Shaping a nanobody against a bacterial ASCH domain

The target is a bacterial protein containing an ASCH domain. The site is largely made of loops, with contributions from helices and strands, and mixes aromatic side chains with acidic ones. The binder is a 126-residue nanobody. All structures and binding effects here are computed by a model, not measured.

Target sequence: MKTIEQYWKEFQAKNPCYLKEEQPHSYYYCDNKKDADECAELVVQGIKQATSTSVWWFKKFNEEFPVPGDLAVITNWEGLPKAIVKTTRVEIVKFKEITPEYAIIEGEGDKSLEYWKDVHWKYYSNEMKEHGEIPSEEMEIVCEYFETIG

Starting nanobody: QVQLVESGGGLVQAGGSLRLSCAASGRTDILNAMGWFRQAQGKEREFVATIRLYKGKTYYTNSVKGRFTISRDDATNTVYLQMNSLKPEDTAIYYCAALRGGYLTPSILPENYDYWGQGTQVTVSS

In silico complex, binder last:
């Protein structure tokens, strides 16, 4: 069973242009095992090429928005490394303005906009609820595009 | 498996300072955040502070802002809580907690944390 460090080192050995890069942050997507494992597999397959985080979350925790060139190790729910991704584009879009084309790029479920909105509304509602807040159709979403590189 | 061991608790007069430590061992590579919760007699466990293990971003509950500082020593996998200007209302058992990480880590809810220390008592006399 590979550690995240071992996975990164093996990637660097196969990709010398990254030898000077520090080990990137690692994480799984979503908030449960089933969805996290499914999302990781979609990233491995190059089907999932975006992730969608509320601007609210970045502001709440004083986090910086991603920028093109950012690297990450994507894990399954248990923390097993599955892929390395590189951010290619970042856009801020209102929830109500998310398009069917973007839902396809994010690549989850049946890739429909209806599925995307249902899943993400539930997700944003749950994250805001722990702080006594609720989502809005006007809320801003950080649309982070990425490609699987390892 | 991750184990967390707290130390540094004790008795201190109001206005004084204490520094809590939490040493993490085991599979620490899967952790994305560590933090502190506290539980006063007869109350529910409440969030105090958290630190992201990547880039060190910190978040504090309002009642401790400006008085408490969370920090980490990457070399030793140890997280610290420096508590200054202590008040009797800070009296509680302080628990170290750690989160394996989804992209959206940390959380202020105790039930979202995967690993817990045994707790260390902090008593602030008036």
């Amino acid at each position: 069973m590979k550690t995240i460090e071992q996975y990164w080192k093996e990637f660097q050995a196969k990709n010398p242009c990254y030898l000077k890069e520090e080990q990137p942050h690692s994480y799984y997507y979503c908030d449960n095992k089933k969805d996290a494992d499914e999302c990781a597999e979609l990233v491995v397959q190059g089907i999932k090429q975006a992730t969608s985080t509320s601007v609210w979350w970045f502001k709440k925790f004083n986090e910086e928005f991603p920028v093109p060139g950012d690297l990450a190790v994507i894990t399954n729910w248990e923390g097993l490394p599955k892929a390395i991704v590189k951010t290619t584009r970042v856009e801020i879009v209102k929830f109500k303005e998310i398009t069917p084309e973007y839902a396809i790029i994010e690549g989850e479920g049946d890739k429909s906009l209806e599925y995307w909105k249902d899943v993400h509304w539930k997700y944003y509602s749950n994250e805001m609820k722990e702080h006594g807040e609720i989502p809005s159709e006007e809320m801003e979403i950080v649309c982070e595009y990425f490609e699987t590189i390892g | 498996q991750v184990q967390l061991v707290e130390s540094g608790g004790g008795l201190v007069q109001a206005g004084g300072s204490l520094r809590l430590s939490c040493a993490a061992s085991g599979r620490t590579d899967i952790l994305n955040a560590m933090g502190w919760f506290r539980q006063a007699q007869g109350k529910e466990r409440e969030f105090v502070a958290t630190i992201r293990l990547y880039k060190g971003k910190t978040y504090y509950t309002n009642s401790v802002k400006g008085r408490f500082t969370i920090s980490r020593d990457d070399a030793t996998n140890t997280v610290y809580l420096q508590m200054n200007s202590l008040k009797p209302e800070d009296t509680a058992i302080y628990y170290c907690a750690a989160l394996r990480g989804g992209y959206l880590t940390p959380s202020i809810l105790p039930e979202n944390y995967d690993y817990w220390g045994q707790g260390t008592q902090v008593t602030v006399s008036s």

Numbering runs sequentially along each chain, with no antibody scheme. Every replacement is in the binder, and each trial builds on the reference, the best design so far.

The first trial changes Tyr54 to Ser, Gly101 to Tyr and Leu104 to Asn. Tyr54, in CDR2, rests on target His25. In CDR3, Gly101 shares a backbone hydrogen bond with target Tyr28, and Leu104 packs against target Thr53, Trp57 and Tyr123. Is this set deleterious to binding?

Result: Yes, it is predicted to be severely deleterious. The model cannot place the variant reliably, so contacts cannot reveal which replacement is responsible.

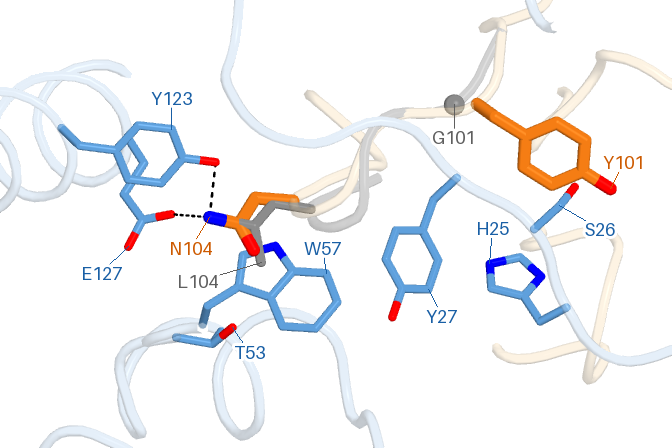
Leu104 to Asn and Gly101 to Tyr near target Tyr27, Thr53, Trp57 and Tyr123, with old side chains gray, new ones orange and target residues blue. These views use one predicted model apiece and draw its polar contacts as dashes; the description keeps to bonds found in a majority of the models.

In CDR2, Arg52 forms a salt bridge with target Glu63, while Tyr54 lies against target His25. What happens to binding with Arg52 to Ala and Tyr54 to Ala?

Result: It is expected to fall sharply. Ala54 still meets target His25, but Ala52 only grazes target Glu63. Losing the charge pair probably contributes, as may the missing ring.

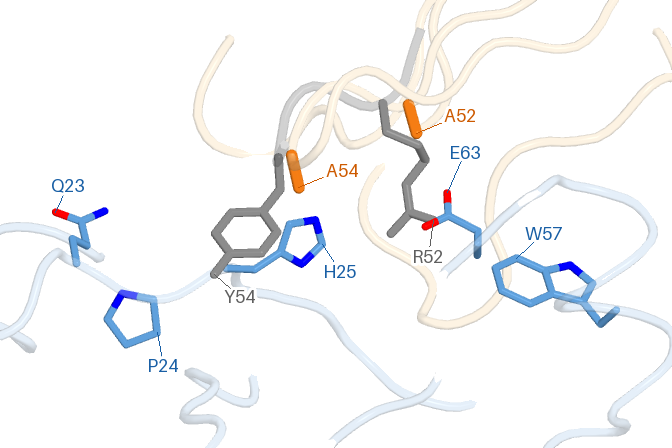
Arg52 to Ala and Tyr54 to Ala near target His25 and Glu63.

Next come Tyr54 to Ser, Gly101 to Ile and Ile108 to Tyr. The first two positions contact target His25 and Tyr28, and Ile108 in CDR3 sits against target Glu130 and His131. Does the combination favour or disfavour binding?

Result: It disfavours predicted binding. Ser54 hydrogen-bonds to the target backbone, Ile101 packs on target Ser26, Thr75 and Gly79, and Tyr108 turns to target Phe61. However, the backbone bond to target Tyr28 disappears, as do binder Asn32's contacts, suggesting that the loops sit less well.

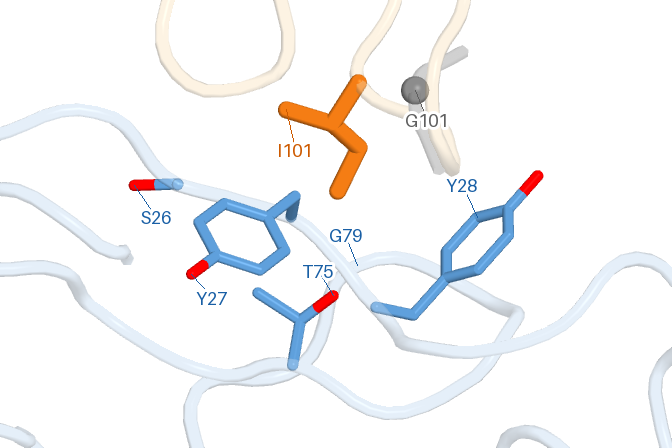
Gly101 to Ile near target Ser26, Tyr28, Thr75 and Gly79.

In CDR1, Arg27 brushes target Gly79, and Asp29 brushes target Thr3, Ile4 and Ser26. Arg100 in CDR3 hydrogen-bonds to the backbone of target Trp77. Are Arg27 to Tyr, Asp29 to Thr and Arg100 to Glu harmful or helpful?

Result: Very harmful, according to the model, which finds no dependable binding arrangement. Reversing a charge near acidic target Glu78 is a possible cause, though contacts cannot confirm it.

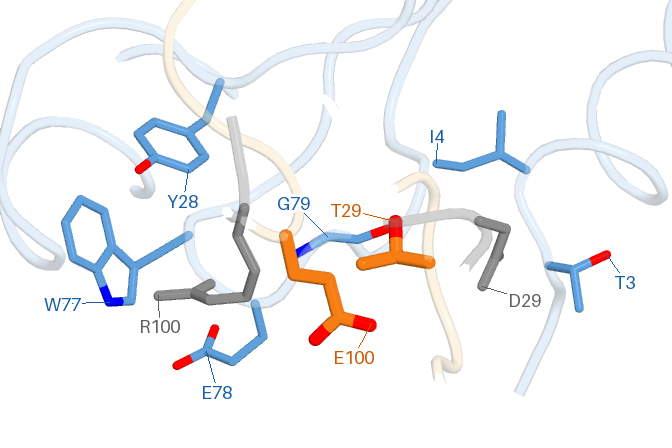
Asp29 to Thr and Arg100 to Glu, laid onto the earlier design's pose, near target Thr3, Ile4, Trp77 and Glu78.

Within CDR3, Tyr103 packs on target Tyr27 and Thr53 and hydrogen-bonds to target Tyr28 and Glu144. Ser107 and Ile108 both engage target Glu130. Do Tyr103 to Arg, Ser107 to Leu and Ile108 to Thr enhance affinity, reduce it or leave it alone?

Result: They enhance predicted affinity, and this variant becomes the reference. Arg103 keeps the backbone bond to target Tyr28, lies against target Tyr27 and Tyr29, and forms a salt bridge with target Glu144. Leu107 and Thr108 contribute little contact. Arginine plausibly suits this acid among aromatic rings, although it is not tested alone.

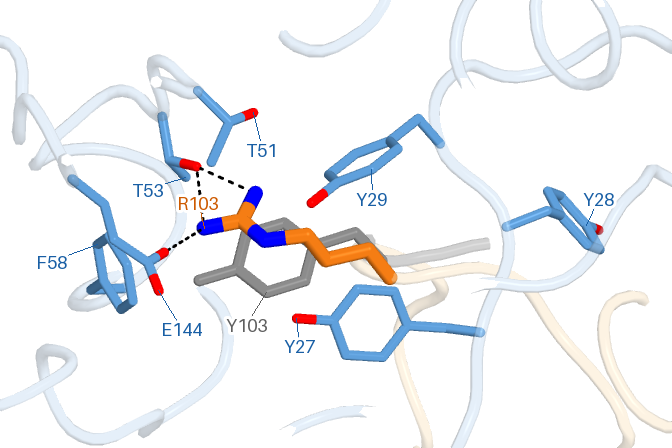
Tyr103 to Arg near target Tyr27, Tyr29, Thr53 and Glu144.

Leu104 packs against target Thr53, Trp57 and Tyr123, while Leu109, further along CDR3, now has no lasting contact. Would Leu104 to Asn and Leu109 to Lys change binding?

Result: Yes, stronger binding is predicted, and both are carried forward. Asn104 stays against target Trp57 and hydrogen-bonds to target Thr53, a bond that binder Arg103 gives up. Lys109 lies on target Phe61 and pairs with target Glu130. Both seem well matched to polar partners, so the first trial's loss may reflect Asn104's companions or context.

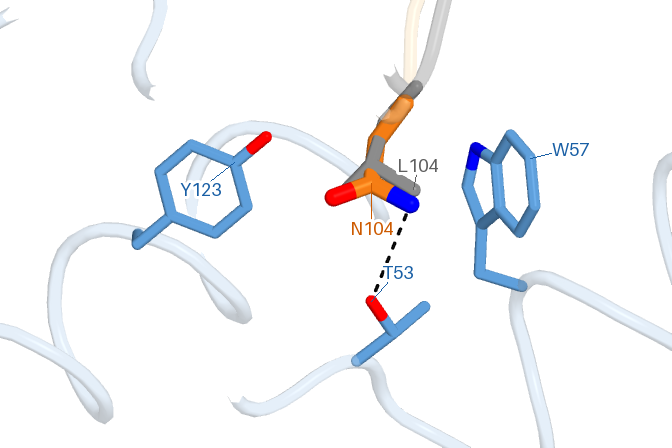
Leu104 to Asn near target Thr53, Trp57 and Tyr123.

Arg100 bonds to the backbone of target Trp77, and Gly102 just reaches target Tyr27 and Tyr28. Are Arg100 to Leu and Gly102 to Ala deleterious?

Result: Yes, in the prediction they are. Both new side chains pack on target Tyr28, but leucine cannot supply arginine's hydrogen bond. The added nonpolar contact apparently fails to compensate.

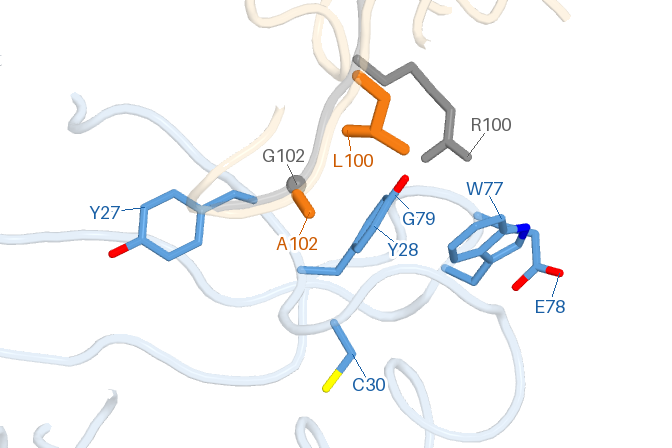
Arg100 to Leu and Gly102 to Ala near target Tyr28, Trp77 and Gly79.

Asn32 in CDR1 bonds to the backbone of target Ser26. In CDR2, Tyr54 now spans target Glu22 through His25, and Tyr59 hydrogen-bonds to target Glu63. What happens with Asn32 to Leu, Tyr54 to His and Tyr59 to Arg?

Result: Predicted binding goes down. Arg59 gains a salt bridge with target Glu63, but Leu32 loses contact and His54 covers only target Pro24 and His25. Those losses probably outweigh the new pair.

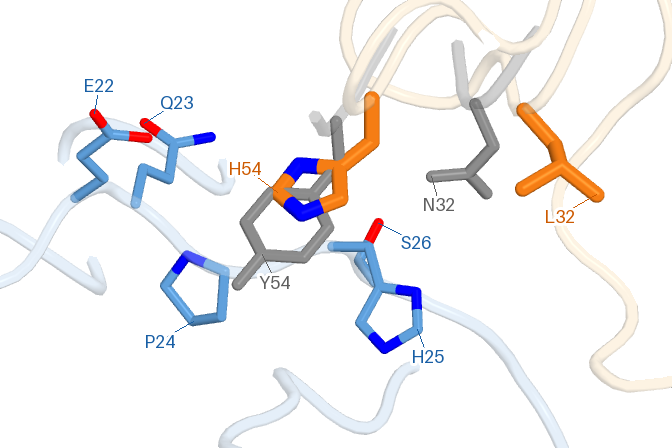
Tyr54 to His and Asn32 to Leu near target Glu22 through Ser26.

In CDR3, Thr105 skims target Tyr28 and Trp57, and Thr108 has no stable partner. Do Thr105 to Ile and Thr108 to Ile favour or disfavour binding?

Result: Neither, by the model's estimate, so the reference stays. Ile105 remains peripheral and Ile108 reaches target Phe61. Extra hydrophobic bulk seems to offer little here.

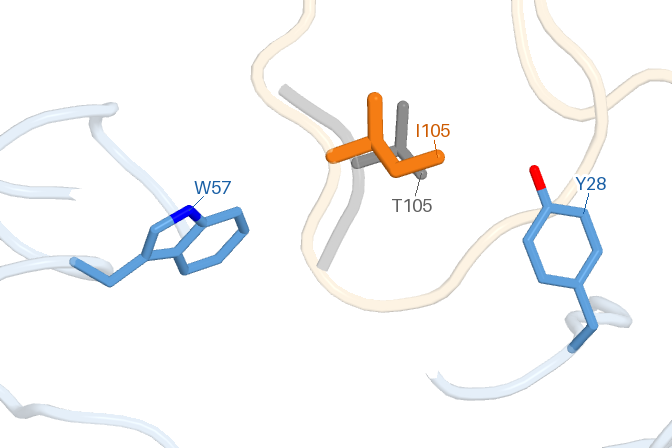
Thr105 to Ile near target Tyr28 and Trp57.

Tyr54 covers the loop around target Pro24, Tyr59 bonds to target Glu63, and Arg103 pairs with target Glu144. Are Tyr54 to Phe, Tyr59 to His and Arg103 to Tyr harmful or helpful?

Result: Harmful, as modelled. His59 still bonds to target Glu63, but Phe54 loses target Glu22 and Gln23, and Tyr103 trades the salt bridge for a hydrogen bond. The cost could be shared among them.

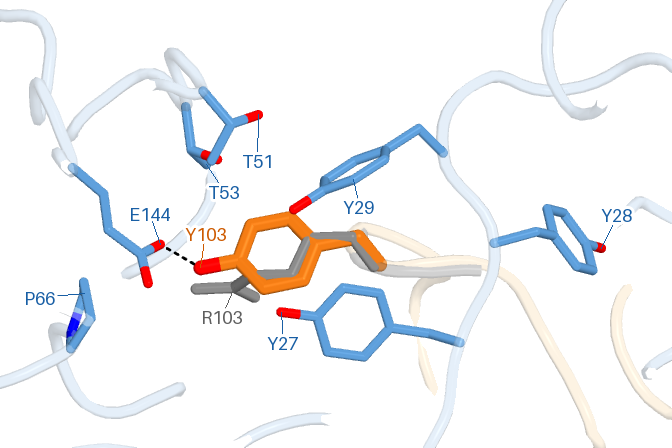
Arg103 to Tyr near target Tyr27, Tyr29, Thr51 and Glu144.

Gly102 lightly contacts target Tyr27 and Tyr28, next to Arg103 and its bridge to target Glu144. Are Gly102 to Arg and Arg103 to Tyr affinity-enhancing, affinity-reducing or neutral?

Result: They are predicted to be about neutral and are not kept. Tyr103 bonds to target Thr53, while Arg102 packs on target Tyr28, Cys30 and Asp31. These contacts may offset the lost salt bridge.

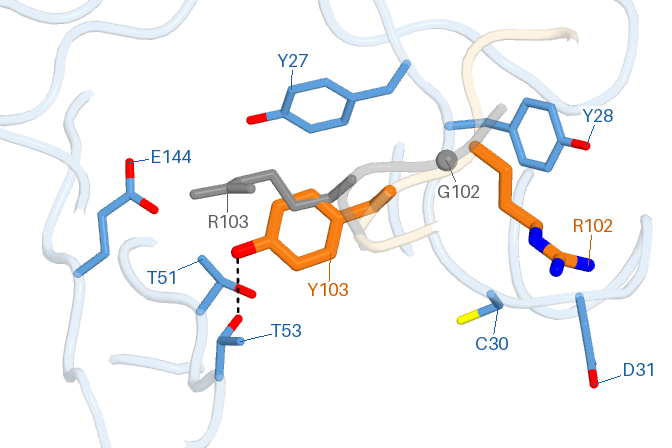
Arg103 to Tyr and Gly102 to Arg near target Tyr28, Asp31, Thr53 and Glu144.

Lys57 in CDR2 bonds to the backbone of target Asn62, Gly101 sits lightly by target Tyr27 and Tyr28, and Lys109 pairs with target Glu130. Would Lys57 to His, Gly101 to Met and Lys109 to Asn alter binding?

Result: Yes, weaker binding is expected. His57 adds contacts with target Glu63 and Glu64, and Met101 reaches target Ile4 and Ser26. Yet Asn109 replaces a salt bridge with hydrogen bonds, and binder Asp29 and Asn32 lose their bonds to the target backbone. Bulk at position 101 may displace CDR1.

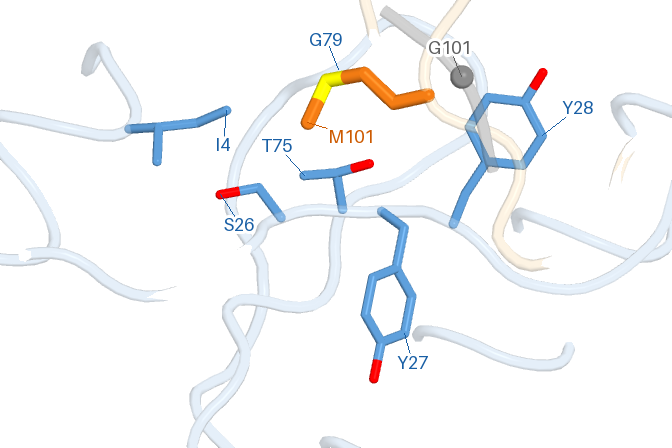
Gly101 to Met near target Ile4, Ser26, Tyr27 and Tyr28.

Tyr54 lies along target Glu22 through His25, and Leu107 grazes target Glu63. Are Tyr54 to Leu and Leu107 to Glu deleterious?

Result: Yes, the predicted loss is large. Leu54 keeps only target Pro24 and His25, and Glu107 finds no partner. Reduced coverage and repulsion from the acidic surface could both contribute.

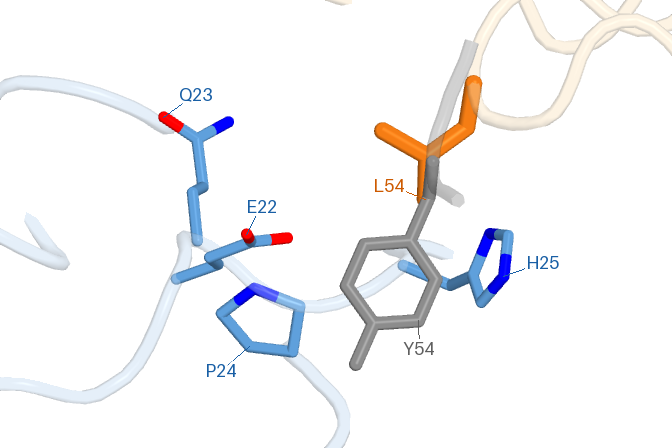
Tyr54 to Leu near target Glu22 through His25.

Ile30 in CDR1 brushes target Ile4 and Gly79, Arg52 pairs with target Glu63, and Leu107 skims that same glutamate. What happens with Ile30 to Leu, Arg52 to Met and Leu107 to Thr?

Result: Computed binding drops steeply. Leu30 packs on target Gly79 and Thr107 grazes target Glu130, but Met52 loses contact. As with alanine earlier, the missing positive charge is a likely cause.

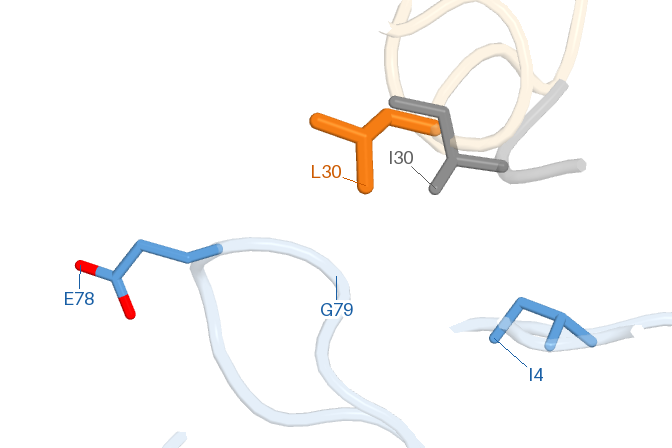
Ile30 to Leu near target Ile4, Glu78 and Gly79.

Arg27 has no persistent contact, Tyr54 covers the loop around target Pro24, and Glu111 in CDR3 lies near the like-charged target Glu130. Do Arg27 to Val, Tyr54 to Ser and Glu111 to Pro favour binding?

Result: They are predicted to disfavour it. Val27 and Pro111 make no lasting contact, and Ser54 retains only target His25. Any relief from repulsion seems outweighed, perhaps by losing the ring.

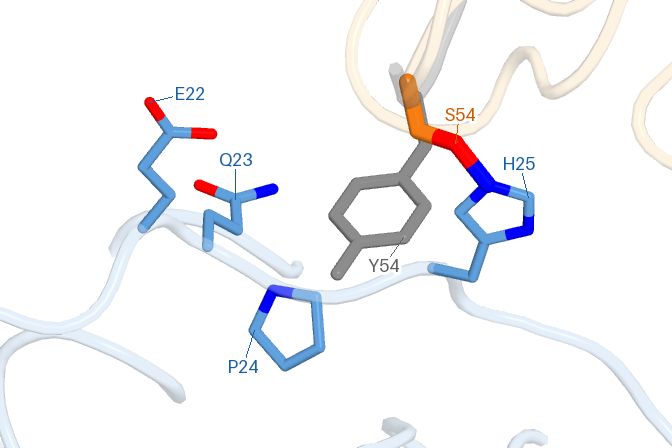
Tyr54 to Ser near target Glu22 through His25.

Arg103 bridges to target Glu144, and Pro106 in CDR3 rests on target Phe61. Are Arg103 to Tyr and Pro106 to Tyr harmful or helpful?

Result: The model finds them harmful. Tyr106 still packs on target Phe61, and Tyr103 hydrogen-bonds to target Glu144. With no Arg102 to compensate, the lost salt bridge may matter, as may losing proline's rigidity.

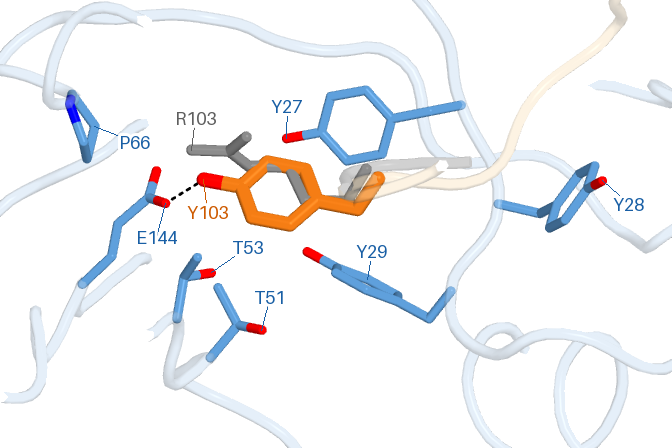
Arg103 to Tyr near target Tyr27, Thr51 and Glu144.

Gly56 in CDR2, and Pro110 and Asp114 in CDR3, all lack steady contact with the target. Do Gly56 to Ser, Pro110 to Glu and Asp114 to Asn enhance affinity, reduce it or leave it unchanged?

Result: They enhance predicted affinity and are kept. The new residues also stay clear of the target, so their contacts do not explain the gain. Elsewhere, binder Arg52 and Lys57 gain salt bridges to target Glu64, Arg100 switches its bond to target Thr75, and Tyr54 covers less of its loop. An indirect change in loop shape is possible.

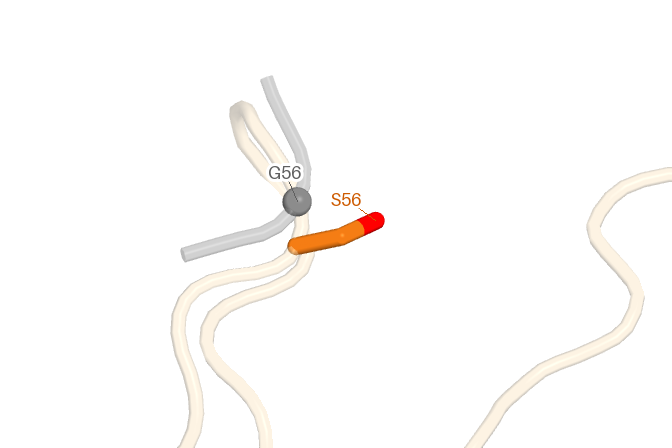
Gly56 to Ser, with no target residue close enough to be drawn.

This variant is the overall best, with a confidently modelled interface and far better predicted binding than the start. It carries Ser56, Arg103, Asn104, Leu107, Thr108, Lys109, Glu110 and Asn114.

Final nanobody: QVQLVESGGGLVQAGGSLRLSCAASGRTDILNAMGWFRQAQGKEREFVATIRLYKSKTYYTNSVKGRFTISRDDATNTVYLQMNSLKPEDTAIYYCAALRGGRNTPLTKEENYNYWGQGTQVTVSS

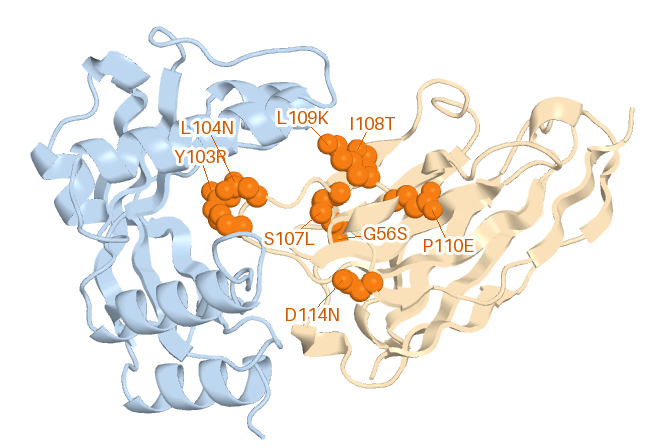
The whole final complex, with the target pale blue, the binder pale orange and side chains that differ from the start as orange spheres.

The predictions favour positive side chains facing this target's acids: binder Arg52 and Lys57 at target Glu63 and Glu64, Arg103 at target Glu144, and Lys109 at target Glu130. They also favour hydrogen bonds from binder Asn32 to target Ser26, Arg100 to target Thr75, and Asn104 to target Thr53. Packing comes from binder Tyr54 on target Pro24 and His25, and Pro106 on target Phe61.

Because replacements came in groups, each preference is an inference. With that caution, the predictions argue against removing the binder's arginine at 52 or 100, replacing its tyrosine at 54, or putting a bulky side chain in place of its Gly101. Extra hydrophobic contact rarely appears to pay when it costs a salt bridge or a bond to the target backbone.